User: The target is a phage protein from Gualtarvirus, possibly just one domain of it.

Target sequence: MYAYAVVYKDKDGYVEYVKNPDTDSYMLYDNNQTAQKAVSFIKEYYKNLLKPKVITKRRFFKKEIIYERIPDVLRNQYKNILNTITVKKVSIL

Starting binder: MSLREIIATILRLAKRLRAVFPDIDISVEVGLKDGNGPPEITIEIRAAASEMESPEFREVLRELRELARQNPNVRFRLRLVSDEGVEEISN

Here is the predicted structure of the unmutated complex.
């Protein structure tokens, strides 16, 4: 019996299983197509995290627009997830 | 039943539903708590409300409820998501 999980490779090349961040639970699917939909959703999530955050700072009598981006460590981690995320067929029995 | 046998049973029921309703989406979430709680299984089924009223769907729901009754050491959560809303059922 097989199920389908979503995985990525960490910076050292080891397979990591994606968990639902709200429940901290491993996500399993009964078929590849449903698992691929989950991959697409997770990709959009990480793509959005990589987008620059616009911060408006107020100065004495003028306004500046500053682009804030995430730390390089997290940026590299998210890019790595995006590059390696895939469906893995796993044995249940 | 072991946790693996429970997950396998749920996946067999999922395949049975998909044979009747090809566009149904089924997912199983497995929470392995590192604290003091029992293992948690959440079954999410996304289908049309009309499909959920079918005899085939009702039979799978009955079998899922029986699975939960037979395994009181596992916390089961069933989420039914349709065009009419979300229903949650727990043991």

Reply: Every structure and binding outcome discussed here is a computational prediction, not a measurement.

User: Is the binder swap I26V predicted to favour binding or disfavour it?

Reply: Neither, it seems. On the binder's first strand, isoleucine and the smaller valine both only graze the target's Y29, D30 and T34, so trimming the side chain probably costs little. The starting binder remains the parent sequence.

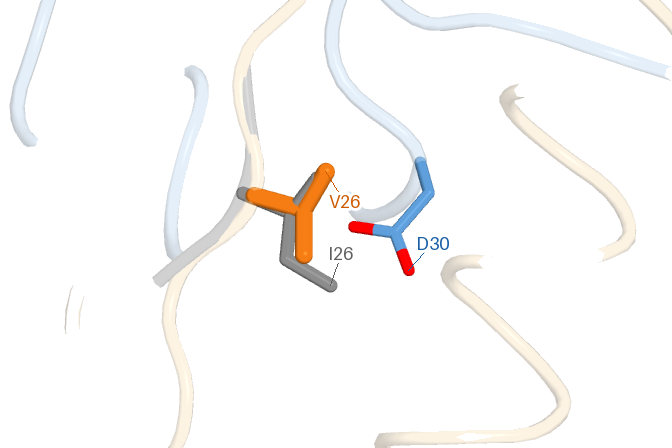
I26V beside the target's D30, with the old side chain in gray, the new one in orange and target residues in blue. In every panel, a dashed line is a polar contact in that particular model; the text counts only contacts that most of the models share.

User: Does the R4E/E5D variant show enhanced predicted affinity over the parent sequence?

Reply: No, comparable, so it is set aside. In the binder's first helix, R4 hydrogen-bonds to the backbone of the target's I92, whereas E4 rests against the target's L93. Position 5 only brushes L93 with either acid. The arginine's bond appears replaceable.

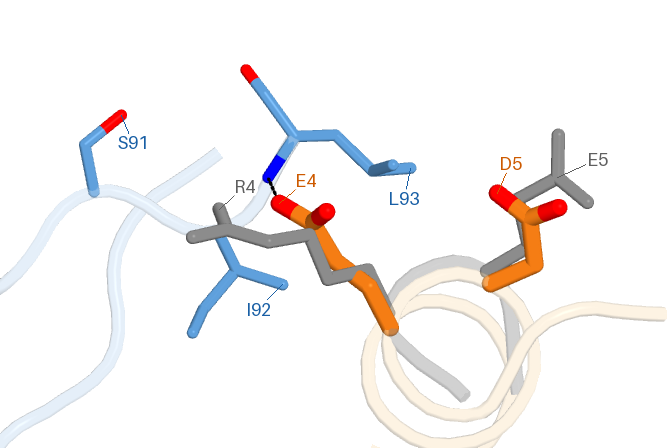
R4E/E5D with the target's S91, I92 and L93.

User: Tell me whether E29F leaves the binder's predicted binding better or worse than the parent's.

Reply: Better, and this becomes the parent sequence. On the first strand, E29 hydrogen-bonds to the target's N20 and T23. Phenylalanine gives that up to lie against the target's M27, while binder I7 and V28 gain contact with the target's L28. Covering this nonpolar surface is probably worth more than polar bonds that compete with water.

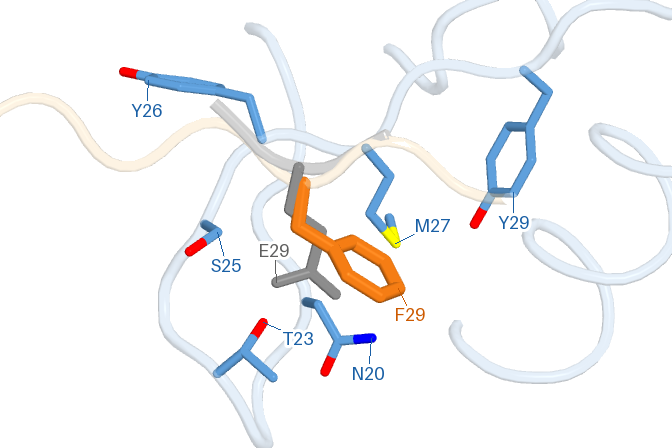
E29F with the target's N20, T23, S25, M27 and Y29.

User: Should S27N favour binding or disfavour it?

Reply: The prediction strongly disfavours it, and it is dropped. The binder's S27 sits on the first strand against the target's Y29, but with asparagine there is no reliable model of the complex. A larger polar group with a weak preference for strands may suit this spot poorly.

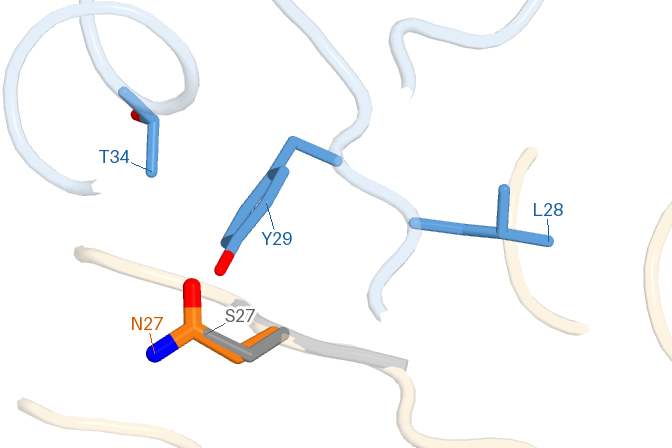
S27N near the target's L28, Y29 and T34.

User: Does S27V show enhanced computed affinity over the parent sequence?

Reply: Yes, enhanced, so V27 is carried forward. Valine keeps serine's contact with the target's Y29 and also reaches M27. Binder F29 picks up the target's N20 and S25, though binder V28 loses its side-on contact with the target's L28. Compact and branched at the beta carbon, valine plausibly suits both the strand and its hydrophobic neighbours.

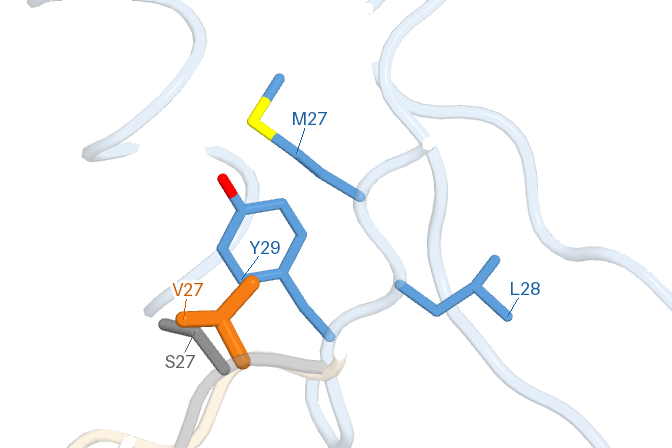
S27V with the target's M27, L28 and Y29.

User: Tell me whether K15R is expected to bind better or worse than the parent sequence.

Reply: Better, and the swap stays. K15, in the first helix, has no lasting contact with the target. Arginine lies against the target's D30 and hydrogen-bonds to the backbone of Y2 and D30. The charge is unchanged, so the gain may come from arginine's broader, flatter tip bridging those residues.

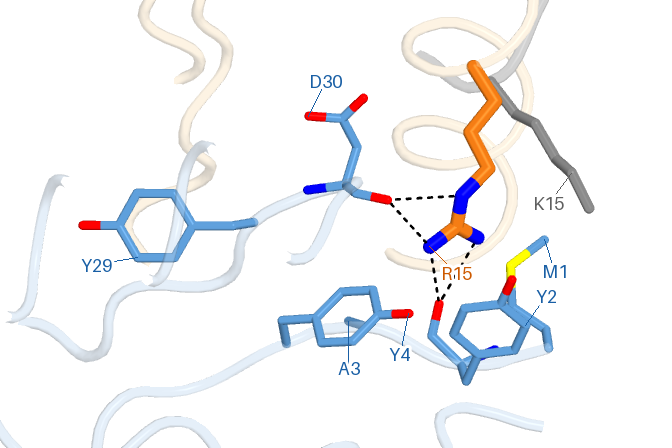
K15R among target residues including Y2 and D30.

User: Do the predictions have V27K favouring binding or disfavouring it?

Reply: Disfavouring it heavily, so valine stays. The binder's V27 nestles against the target's M27 and Y29, while the lysine variant cannot be placed with confidence. A long, charged side chain probably fits badly where a compact one works, echoing asparagine.

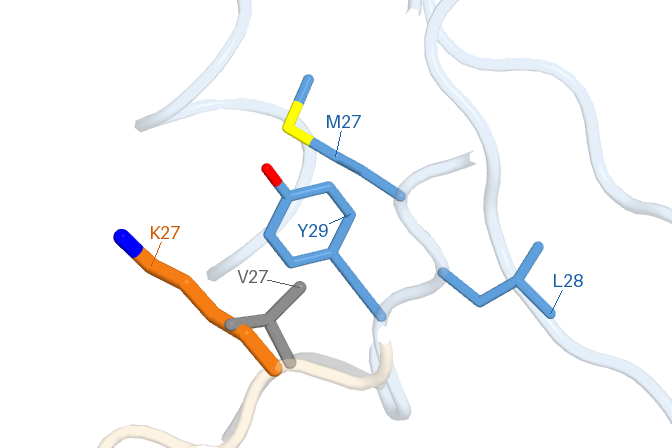
V27K with the target's M27, L28 and Y29.

User: Is V28I/L32E/I43V modelled as having enhanced affinity over the parent sequence?

Reply: Yes, enhanced, and all three swaps join the parent. Binder I28 keeps the backbone pairing with the target's L28, loop residue E32 touches the target's Y26 as leucine does, and position 43, on the second strand, makes no regular target contact either way.

Elsewhere, binder E5, L11 and V30 gain contact with the target's L93, I92 and Y26 respectively, while R4 loses its backbone bond to I92. That suggests a subtle resettling, which cannot be credited to any one swap.

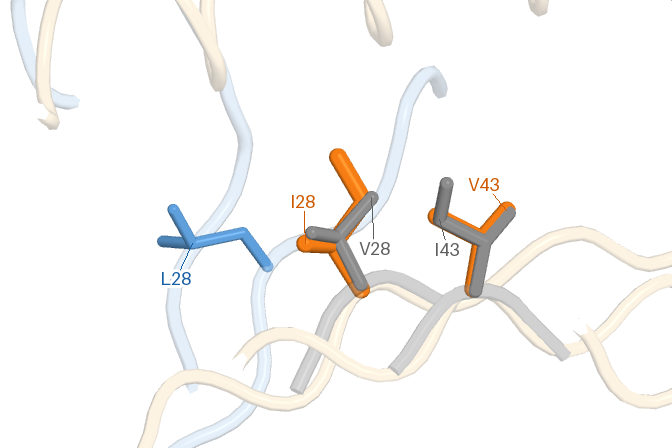
The V28I and I43V swaps, with the target's L28.

User: Tell me whether E5D/L11F/V30I leaves predicted binding better or worse.

Reply: Far worse, and none is kept. In the first helix, F11 retains leucine's contacts with the target's A3, D30 and I92, but trades M1 for L28 and Y29. On the strand, I30 still pairs with the backbone of the target's Y26 but now leans on L28.

Along the binder helix, D5 and A8 lose the target's L93, A14 loses D30, and R15 loses its bond to D30's backbone. Extra bulk may be prying the helix away, though no swap is isolated here.

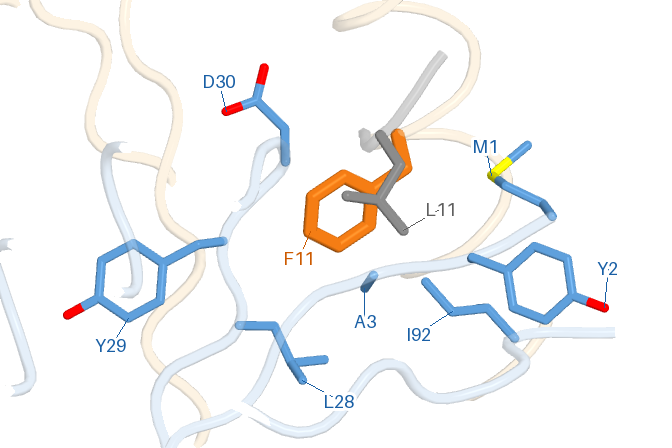
L11F with target residues including M1, A3, L28, D30 and I92.

User: Is V27T/G31L expected to favour binding or disfavour it?

Reply: To favour it, giving a new parent sequence. Threonine has valine's branched shape and keeps its contacts with the target's M27 and Y29. Further along the strand, G31 hardly meets the target's D24 and S25, whereas leucine rests on both.

Binder D25 and E32 also gain hydrogen bonds to the target's T34 and Y26, and binder I28 settles against the target's L28. Filling the space at 31 is a plausible cause, but the two swaps cannot be separated.

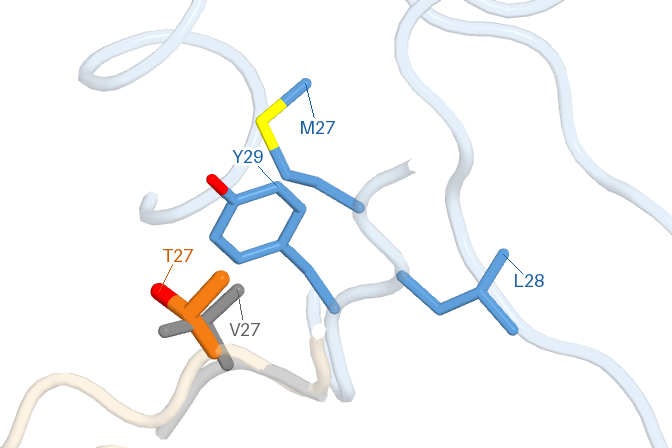
V27T with the target's M27, L28 and Y29.

User: Does R15W/I28W show enhanced predicted affinity over the parent sequence?

Reply: No, greatly diminished, and it is discarded. In the parent, R15 bonds to the backbone of the target's Y2 and D30, and I28 pairs with and presses against the target's L28. With both tryptophans, no dependable binding arrangement emerges. Crowding is a reasonable guess, but either ring could be responsible.

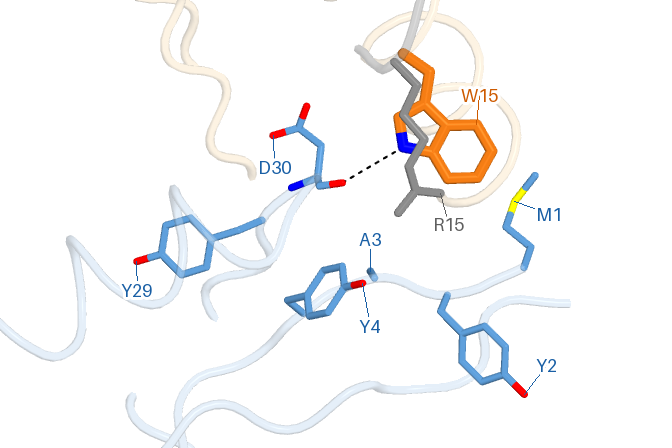
R15W among target residues including Y2 and D30.

User: Tell me whether D25Y is computed to bind better or worse than the parent sequence.

Reply: Neither; binding looks about equal, so D25 stays. On the first strand, the binder's aspartate hydrogen-bonds to the target's T34 and forms a salt bridge with K37. Tyrosine instead lies across the target's Y29, T34 and K37 and bonds to the backbone of A38. The wider contact may offset the lost charge pairing.

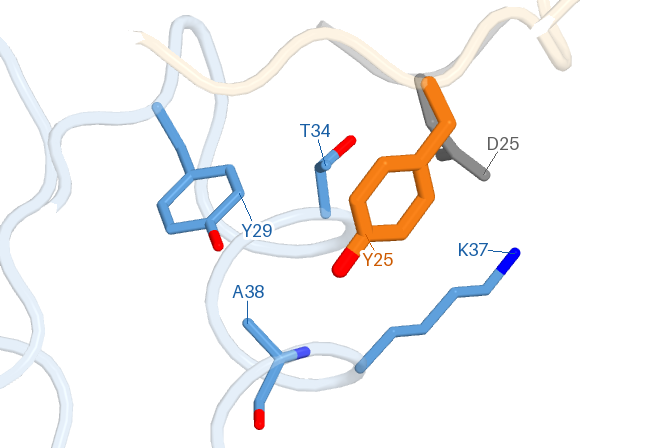
D25Y with the target's Y29, T34, K37 and A38.

User: Does R18I favour or disfavour binding in the predictions?

Reply: It disfavours it sharply and is not kept. From the first helix, R18 forms a salt bridge with the target's D30, touches N31 and hydrogen-bonds to T34. The isoleucine variant yields no trustworthy complex. Short and nonpolar, it can supply neither polar interaction, which suggests R18 is an anchor.

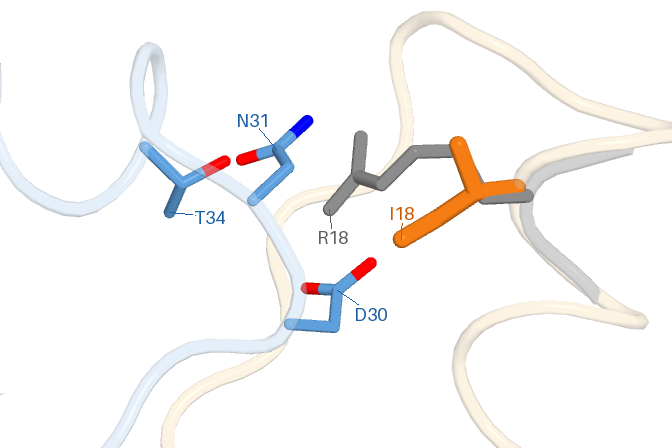
R18I laid onto the earlier design's pose, with the target's D30, N31 and T34.

User: Does L31K show enhanced modelled affinity over the parent sequence?

Reply: No, comparable, and leucine stays. Lysine lies against the target's D24 and S25 just as leucine does, with no salt bridge to D24 appearing. Either side chain's hydrocarbon stretch seems able to cover this loop.

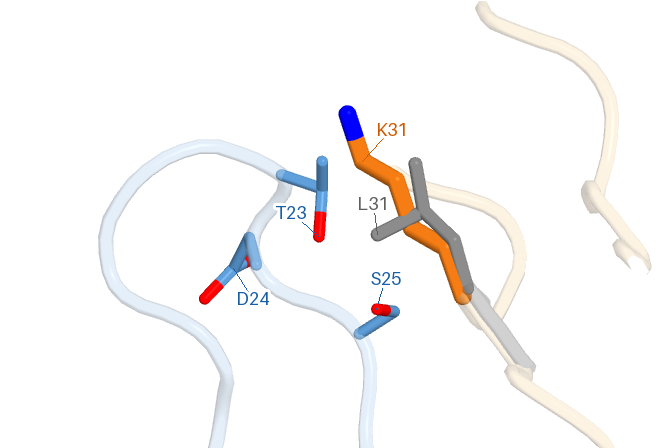
L31K with the target's T23, D24 and S25.

User: Tell me whether R15I leaves expected binding better or worse.

Reply: Neither; it looks about level, and R15 remains. Isoleucine gives up arginine's bonds to the backbone of the target's Y2 and D30 and only skims D30. The contacts don't explain why this costs so little when arginine outdoes lysine, but those bonds appear dispensable in this parent.

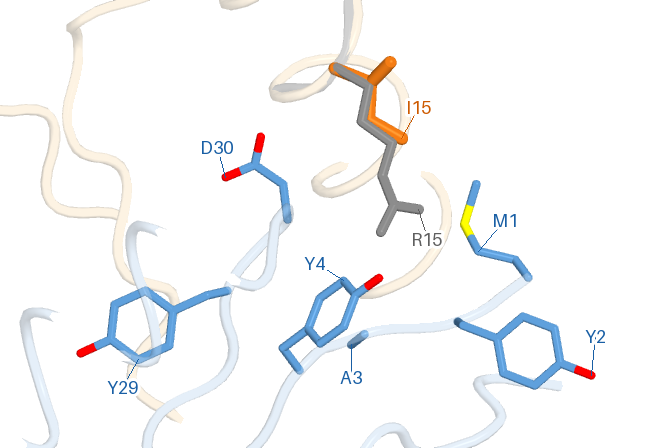
R15I among target residues including Y2 and D30.

User: Is E5D alone predicted to favour binding or disfavour it?

Reply: Neither, it seems, so the parent sequence stands. The binder's E5 rests on the target's L93, which the shorter aspartate scarcely reaches. That contact looks minor, pointing to L11F, V30I or the combination as the source of the earlier triple variant's drop.

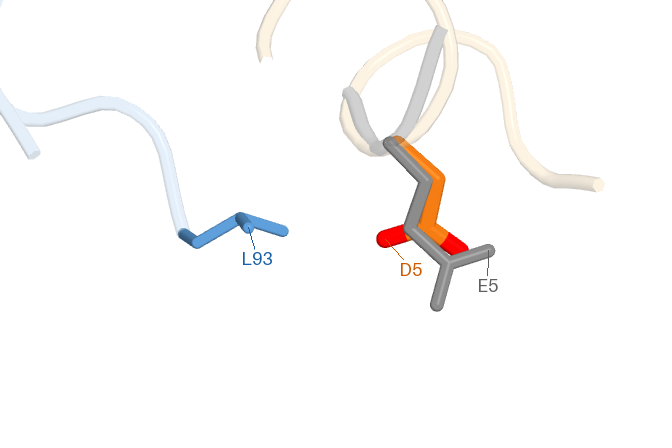
E5D with the target's L93.

User: Which design comes out best overall?

Reply: The one carrying K15R/S27T/V28I/E29F/G31L/L32E/I43V. It is predicted to bind far better than the starting binder, with a confidently modelled interface.

Final sequence: MSLREIIATILRLARRLRAVFPDIDITIFVLEKDGNGPPEITVEIRAAASEMESPEFREVLRELRELARQNPNVRFRLRLVSDEGVEEISN

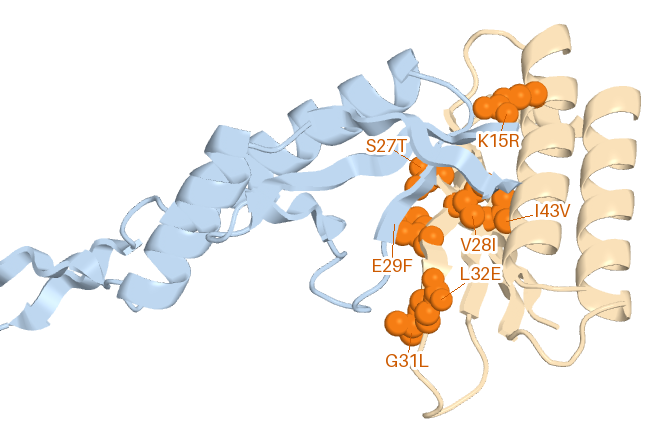
The whole final complex, with the target in pale blue, the binder in pale orange and side chains that differ from the start as orange spheres.

User: What does this target want from a binder?

Reply: The predictions favour a strand paired with the target's own, with a helix alongside. The backbones of binder positions 28 and 30 bond to the target's L28 and Y26. Position 27 suits compact, branched valine or threonine against the target's M27 and Y29, and position 29 prefers phenylalanine over glutamate beside M27. At 31, leucine and lysine cover the target's D24 and S25 about equally well.

On the binder helix, I7, A8 and L11 meet a largely nonpolar patch formed by the target's M1, A3, L28, I92 and L93. Arginine is favoured at 18, facing the target's D30 and T34. At 15, arginine beats lysine, although isoleucine does about as well as arginine. Binder positions 4, 5, 25 and 26 tolerate the swaps tried there.

The predictions argue against asparagine or lysine at 27 and isoleucine at 18. They also warn against added bulk at 11 and 30 or tryptophans at 15 and 28, though those swaps are seen only in combination.